Substitutions in a nanobody against a Leptospira PF14137 domain protein

The target is a PF14137 domain protein from Leptospira.

Target sequence: MNIEKFKNDNLSKYLIQKLSEEKPDWFSEINFKKNQYEDSYFINLKFLSKGFQTFLLTTEGDELSVFMDFFHTHFYGDYDEMYQEAVHFIQDITEEKLITVSASVKDEKWFYSTCIEPIEIEKEINDIFLKKSHSKIIIQSFLNTFNRVIYGTRKK

Starting nanobody, numbered sequentially along the chain: QVQLQESGGGLVAAGGSLRLSCAASGNINSFYRMGWYRQAPGKERELVASIFSDGITYYADSVKGRFTISRDNAKNTVYLAMASLKPEDTAVYYCAAFERPIFRSGEPRVRSESYWGQGTQVTVSS

In silico complex, binder last:
């Protein structure tokens, strides 16, 4: 891997070093995107999953993000803090200690997505239906264990 | 509301050891991550060590091999055992606890709630 491509992208350089040292099994799957503003590259680390079509760890400037189909989140702080939280979050996802819940209503702009523990699934479904009774709810998990599609019932 | 109180700081000679304690008023098992941070005069606060709810730990490179984070759930307390102390370890040390991060599409990004202690001074003399 040519680290010289990251001369001006300090977060990407940091992550390549840490992942190569601490997560070599993750490191072999890294893809790069060109940074449109400088002669450097963003990291795009793709994880293969039975339950997610897209599962990415990405950088953009000093921002570290995880994307999983309809859900995404960002990590903040110094680089060590961002790294530790992102790595632990990804491990929780891969072990299905965390799953995603996404909801929408046909023909409305409303969209909702969150990440929860599996024990919270029934409460989350109920909370969503209280807000939007006609919601389509999609539950996704890394190993497909909890994947479901649920349709709300129409009021009256 | 969770309150955190650090103790165990003080003056120690280089090469010495200290153990910091962070007592919590709430159940530490409910937090996603707890950590020790430090801030030296004129510098930004930096992460020193983390412990997650499942017991997994992480350390900053500058303290790896010298510091150990641990917790005692029965005592509702998180510890930082510090060995082979150096003058550059001189700082105010803070305990922090973090709830699981939350994100919702269509809303501004929101870092999850965090709780901080008031800090304890560690001074390492040469």
């Amino acid at each position: 891997m040519n680290i010289e491509k990251f001369k001006n992208d300090n977060l990407s350089k940091y992550l390549i070093q840490k992942l190569s040292e601490e997560k070599p099994d993750w490191f072999s799957e890294i893809n790069f995107k060109k940074n449109q503003y400088e002669d450097s590259y963003f990291i795009n680390l793709k994880f293969l999953s039975k339950g997610f079509q897209t599962f990415l760890l990405t950088t953009e400037g000093d921002e570290l993000s995880v994307f999983m189909d309809f859900f995404h989140t960002h990590f903040y702080g110094d680089y060590d803090e961002m790294y530790q939280e992102a790595v632990h979050f990804i491990q929780d996802i891969t072990e299905e200690k965390l799953i995603t819940v996404s909801a929408s209503v046909k023909d409305e702009k409303w969209f909702y997505s969150t990440c929860i523990e599996p024990i919270e699934i029934e409460k989350e479904i109920n909370d969503i239906f209280l807000k939007k009774s006609h919601s389509k709810i999609i539950i996704q998990s890394f190993l497909n264990t909890f994947n479901r599609v649920i349709y709300g019932t129409r009021k009256k | 509301q969770v309150q955190l109180q650090e103790s165990g700081g003080g003056l120690v000679a280089a090469g010495g050891s200290l153990r910091l304690s962070c007592a919590a008023s709430g159940n530490i098992n409910s937090f996603y991550r707890m950590g020790w941070y430090r801030q030296a005069p004129g510098k930004e606060r930096e992460l020193v060590a983390s412990i997650f709810s499942d017991g997994i730990t992480y350390y900053a490179d500058s303290v790896k091999g010298r510091f150990t984070i641990s917790r005692d759930n029965a005592k509702n307390t998180v510890y930082l055992a510090m060995a082979s102390l150096k003058p550059e370890d001189t700082a105010v040390y803070y305990c922090a606890a973090f709830e699981r991060p939350i994100f919702r599409s269509g809303e501004p990004r929101v870092r999850s709630e965090s709780y901080w202690g008031q800090g304890t001074q560690v001074t390492v003399s040469s």

Every structure and effect on binding here is a prediction model's estimate, presumably reasonable but not measured.

Step 1 changes the nanobody's Arg33 to Gln, Phe52 to Arg and Phe103 to Leu, and is predicted to weaken binding. In the starting design, Arg33 in CDR1 forms salt bridges with target Glu81 and Glu85, Phe52 in CDR2 rests on target His88, and Phe103 in CDR3 lies against target Phe71 and Thr73. The variant cannot be placed reliably, and the lost charge pairing or either lost ring could be responsible. The starting design remains the parent.

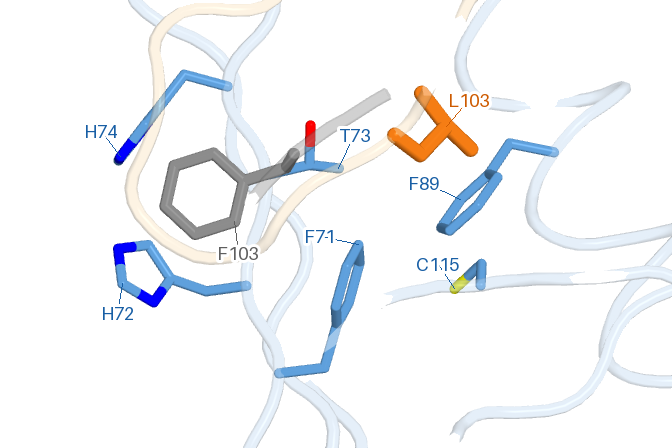
Binder Phe103 to Leu, with the old side chain gray, the new one orange, and target residues including Phe71, Thr73 and Phe89 blue. Dashes in these pictures mark polar contacts in a single prediction; the description keeps to bonds found in a majority of the models.

Step 2, Tyr32 to Glu, Ser50 to Phe and Tyr58 to Phe, is disfavored by the calculation. The original side chains hydrogen bond to His88, Gln84 and Gln91, respectively, along a target helix. All lose their hydroxyls, and a ring at position 50 may crowd the helix, but the modelled complex is too uncertain to show this. The parent stays.

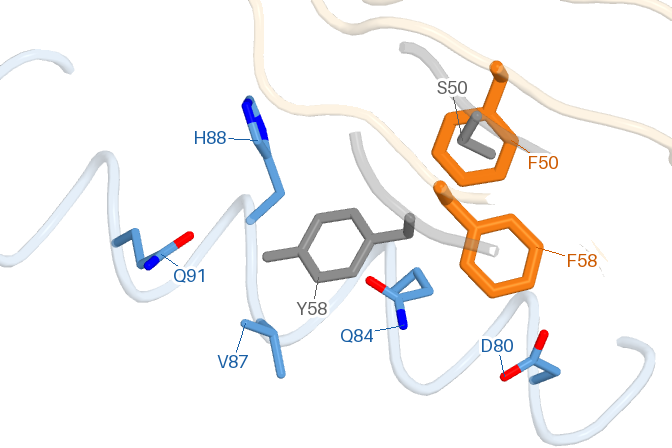
Binder Tyr58 to Phe and Ser50 to Phe, with target Asp80, Gln84, His88 and Gln91.

Step 3 changes Tyr32 to His and Ser105 to Asn, and predicted affinity rises. Position 32 gives up target His88 for a hydrogen bond to target Glu85. In CDR3, Ser105 only grazes the target, whereas Asn105 hydrogen bonds to the backbone of target His72 and settles against target Ser113, pairing with its main chain. This may anchor the loop to the target's strands, though either substitution could supply the gain. Both carry forward.

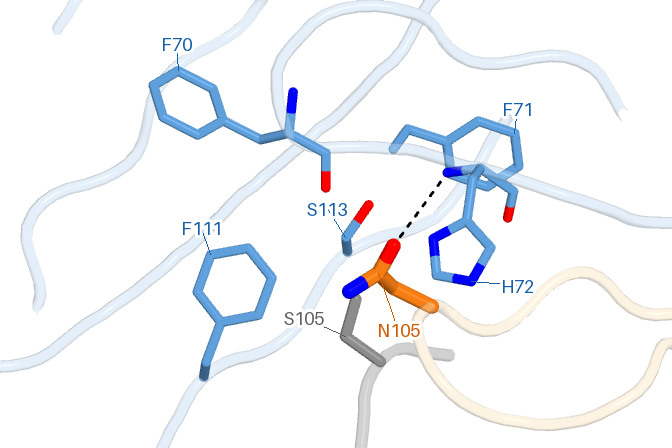
Binder Ser105 to Asn, with target Phe70, Phe71, His72 and Ser113.

Step 4 brings Phe98 to Tyr, Phe103 to Tyr and Glu113 to Ala, all in CDR3, and the modelled interface improves greatly. Tyr103 keeps the phenylalanine's contacts with target Phe71, Phe89 and Cys115 and trades target Thr73 for Leu98, a hydrophobic setting that suits an aromatic ring. Binder position 98 still just brushes target Glu81, and position 113 has no lasting contact before or after. Nearby, Gly106 and Glu107 gain backbone hydrogen bonds with target His72 and Thr73, and Pro108 meets target Tyr76. The whole loop seems better seated, with no single substitution clearly responsible. This becomes the parent.

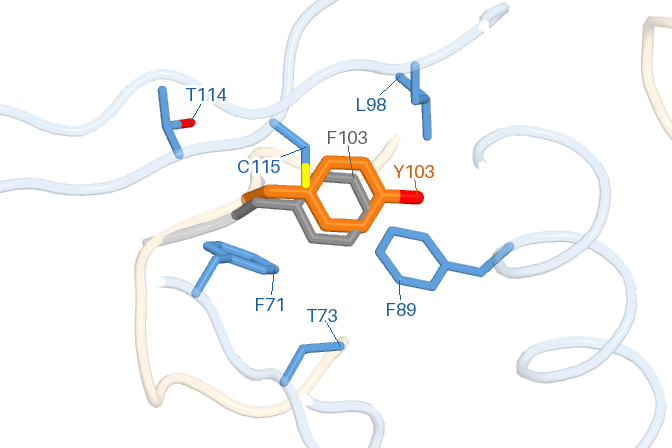
Binder Phe103 to Tyr, with target Phe71, Phe89, Leu98 and Cys115.

Step 5, Arg100 to Lys and Arg111 to Lys, leaves predicted affinity about the same. In the parent, Arg100 only skims target Glu117 and Arg111 has no steady partner. The lysines keep the charge and hold no contact either, consistent with a neutral exchange. Neither is kept.

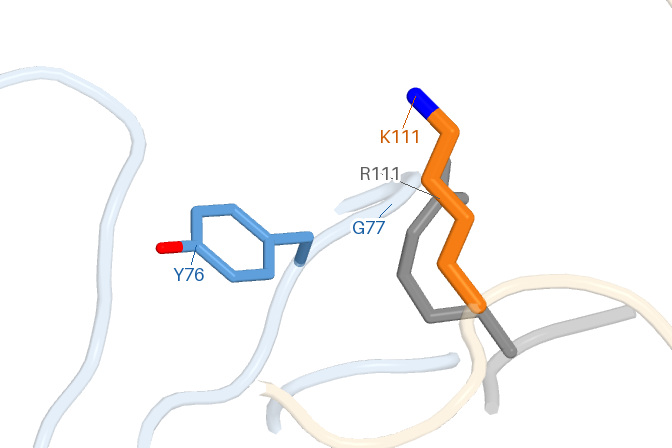
Binder Arg111 to Lys, with target Tyr76 and Gly77.

Step 6 changes Arg33 to Leu and Asn105 to Gly, making the nanobody much less likely to bind, by the model. Leucine cannot replace the salt bridges to target Glu81 and Glu85. Glycine removes the side chain lying against target Phe71 and Ser113 and may loosen the loop. No dependable arrangement of the complex emerges, so both explanations are inferences. The parent stands.

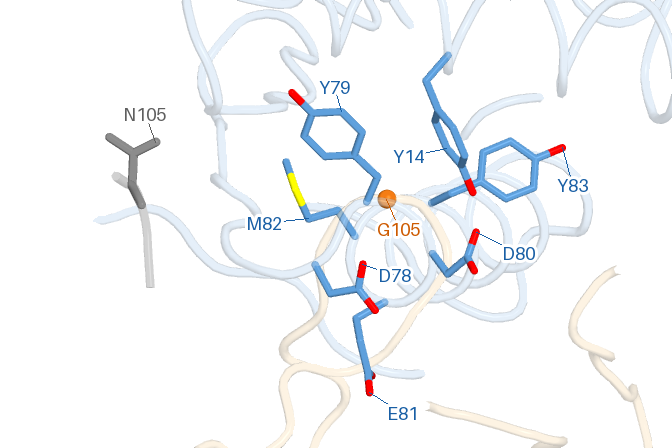
Binder Asn105 to Gly, with the variant laid onto the parent's pose and target Tyr14 and Asp78 through Tyr83 drawn.

Step 7, Pro101 to Gln, Ile102 to Pro and Arg104 to Ile, is favored by the calculation. The contacts do not explain why: positions 101 and 102 still make no steady contact, and position 104 remains at the fringe of target Phe71, His72 and Ser113. Moving the proline might help the loop adopt its bound shape. All three pass into the new parent.

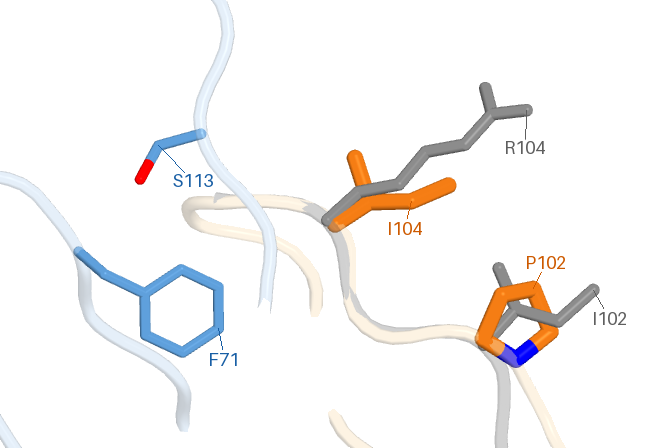
Binder Arg104 to Ile and Ile102 to Pro, with target Phe71 and Ser113.

Step 8 makes Tyr103 to Leu, Gly106 to Leu and Arg109 to Gln, and predicted affinity falls sharply. Leu103 keeps much of the hydrophobic patch but loses target Phe71, and binder Arg111 loses the contact it now has with target Tyr76. New contacts also appear: Leu103 pairs with the backbone of target Cys115, Leu106 leans on target His72, and Gln109 hydrogen bonds to target Thr73. These may not make up for the lost aromatic packing or the glycine's conformational freedom. The variant is dropped.

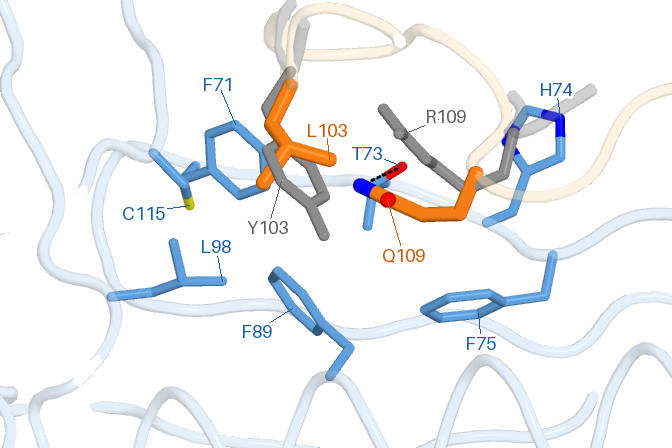
Binder Tyr103 to Leu and Arg109 to Gln, with target Phe71, Thr73, Phe75 and Phe89.

Step 9, Asn105 to Ser and Ala113 to Tyr, is predicted to weaken binding. In this parent, serine reproduces the asparagine's contacts with target Phe71, His72 and Ser113, and binder position 113 still has no regular partner. The contacts therefore leave the decline unexplained, and the parent is retained.

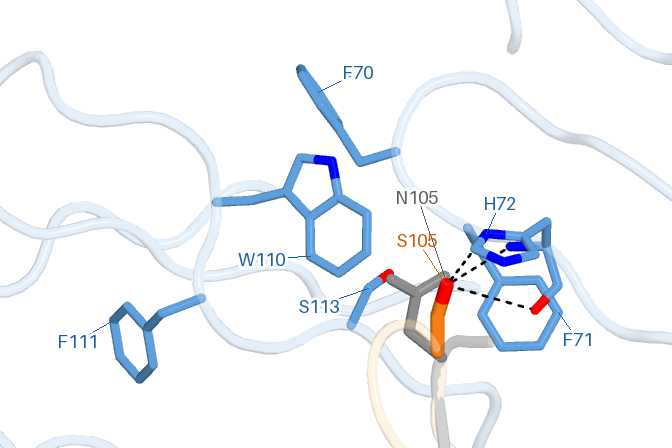
Binder Asn105 to Ser, with target Phe71, His72 and Ser113.

Step 10 pairs Asp54 to Asn with Gly106 to Ile and is strongly disfavored by the calculation. Asp54 in CDR2 hydrogen bonds to target His88 and forms a salt bridge with target Lys97. A neutral amide forfeits that bridge, even if it eases repulsion from target Asp92. A branched residue at position 106 could also strain the backbone pairing with target His72. The model finds no convincing placement, and neither substitution is kept.

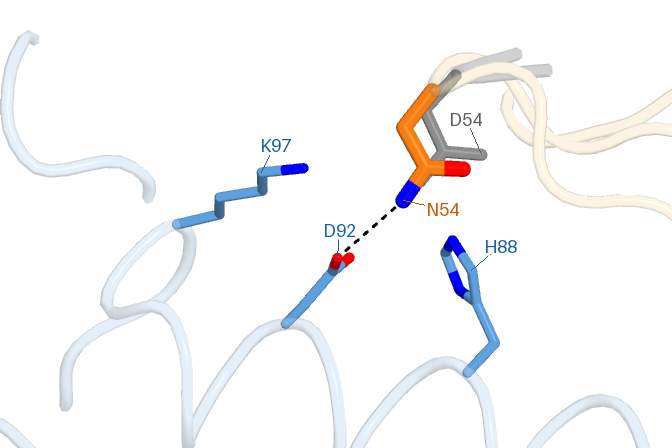
Binder Asp54 to Asn, with target His88, Asp92 and Lys97.

Step 11 changes Arg33 to Lys, Tyr98 to Phe and Glu107 to Tyr, and predicted binding is essentially unchanged. Lys33 preserves the salt bridges to target Glu81 and Glu85, suggesting that positive charge is what matters there. Phe98 is as marginal as the tyrosine, and position 107 holds target Thr73 through its backbone with either side chain. The parent stays.

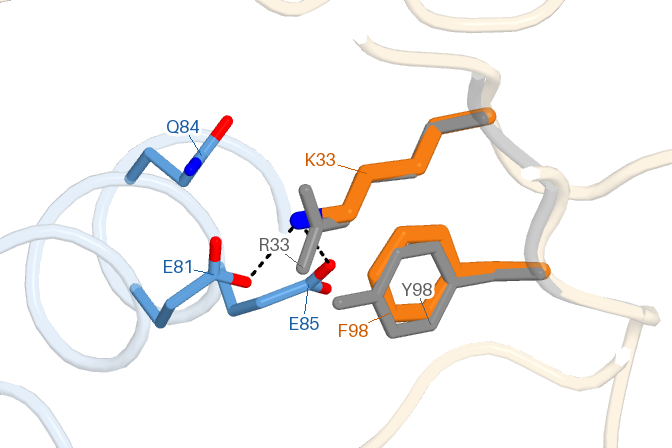
Binder Arg33 to Lys and Tyr98 to Phe, with target Glu81, Gln84 and Glu85.

Step 12 combines Asp54 to Asn, Tyr103 to Pro and Asn105 to Gly, and is predicted to weaken binding greatly. The variant's position on the target is uncertain. Plausible costs are the lost salt bridge to target Lys97, the missing ring against target Phe71 and Phe89, and a CDR3 backbone reshaped by proline and glycine. It is set aside.

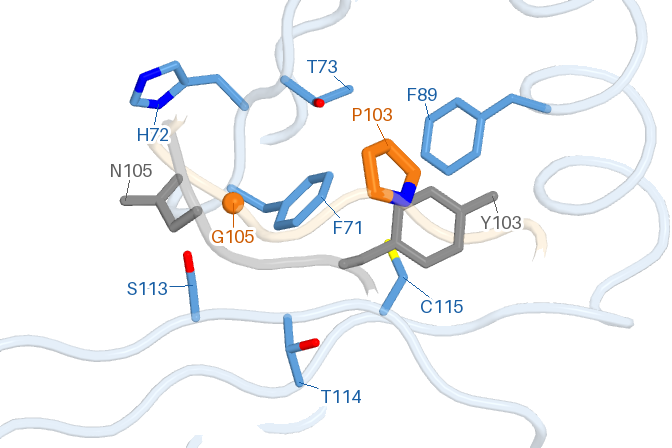
Binder Tyr103 to Pro and Asn105 to Gly, with target Phe71, His72, Phe89 and Ser113.

Step 13, Asp54 to Arg, Tyr98 to Arg and Arg109 to Lys, gives a design far less likely to bind, by the model. Position 54 now carries the same charge as its former partner, target Lys97. The other substitutions alter a glancing contact with target Glu81 and the packing against target Phe75. Charge reversal is a reasonable suspect, but there is no trustworthy complex to inspect. The parent is unchanged.

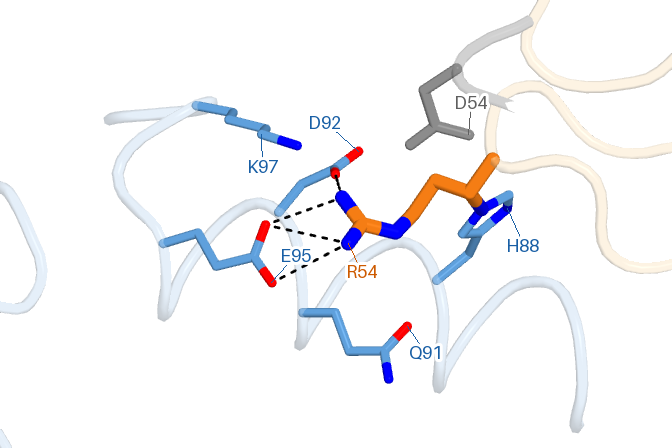
Binder Asp54 to Arg, with target His88, Asp92 and Lys97.

Step 14 makes Phe52 to Tyr, Ile104 to Leu and Asn105 to Ala, and predicted affinity falls. Tyr52 adds hydrogen bonds to target Glu85 and the Gln84 backbone, and Leu104 reaches target Tyr112. Ala105, lacking a polar side chain, loses the hydrogen bonds to target His72, which may outweigh those additions. None is carried forward.

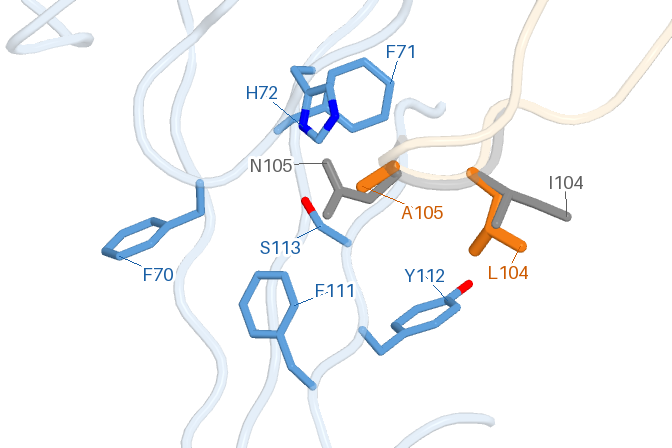
Binder Asn105 to Ala and Ile104 to Leu, with target His72, Tyr112 and Ser113.

Step 15 changes Ile56 to Glu, Tyr103 to Thr and Arg109 to Gly, and the modelled interface deteriorates markedly. The small Thr103 no longer reaches target Phe89 or Leu98, Gly109 has no side chain to lay on target Phe75, and Arg111 leaves target Tyr76. The lost packing probably matters more than the gains, which include a hydrogen bond from Glu56 to target Gln91 and new backbone bonds. The parent is kept.

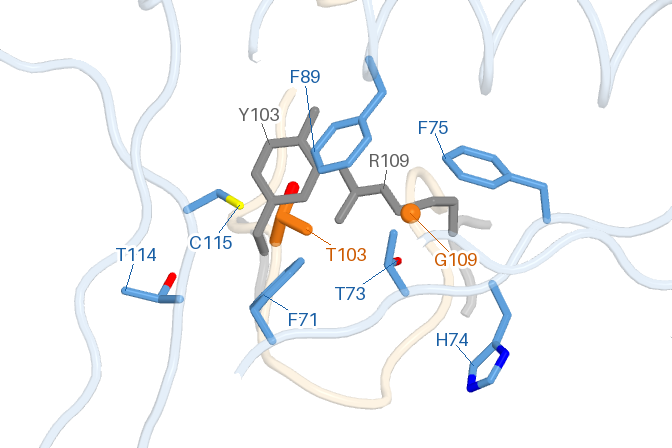
Binder Tyr103 to Thr and Arg109 to Gly, with target Phe71, Phe75, Phe89 and Cys115.

The best design is the parent from step 7, with a confidently modelled interface and far stronger predicted binding than the start. It carries Tyr32 to His, Phe98 to Tyr, Pro101 to Gln, Ile102 to Pro, Phe103 to Tyr, Arg104 to Ile, Ser105 to Asn and Glu113 to Ala.

Final sequence: QVQLQESGGGLVAAGGSLRLSCAASGNINSFHRMGWYRQAPGKERELVASIFSDGITYYADSVKGRFTISRDNAKNTVYLAMASLKPEDTAVYYCAAYERQPYINGEPRVRSASYWGQGTQVTVSS

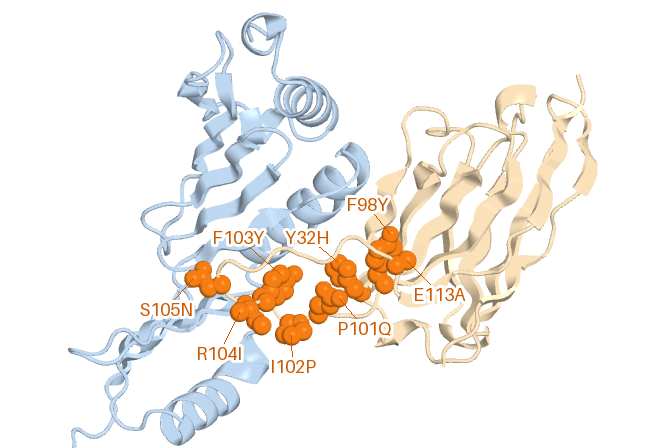
The final complex, with the target pale blue, the binder pale orange, and side chains that differ from the start as orange spheres.

The predictions favor a binder that engages both the target's helix around Glu81 to Asp92 and its neighboring strands. On the helix side, they favor Arg or Lys at binder position 33, facing target Glu81 and Glu85, and Asp at 54, facing target His88 and Lys97. Binder His32, Tyr37 and Ser50 supply hydrogen bonds, while Phe52, Ile56 and Tyr58 supply packing.

Along the strands, the predictions favor an aromatic residue at binder position 103, with Tyr spanning target Phe71, Phe89, Leu98 and Cys115. They also favor Asn at 105 beside target His72, Gly at 106 pairing with that residue's backbone, and Arg at 109 lying on target Phe75. The similar side chains tried at binder positions 100 and 111 are tolerated, as is Tyr at 107. Designs fare worse in the model when they remove the charge at 33, neutralize or reverse it at 54, lose the aromatic ring at 103, shrink 105 or add bulk at 106, even when new contacts appear. Because the substitutions all come in groups, each of these preferences is an inference.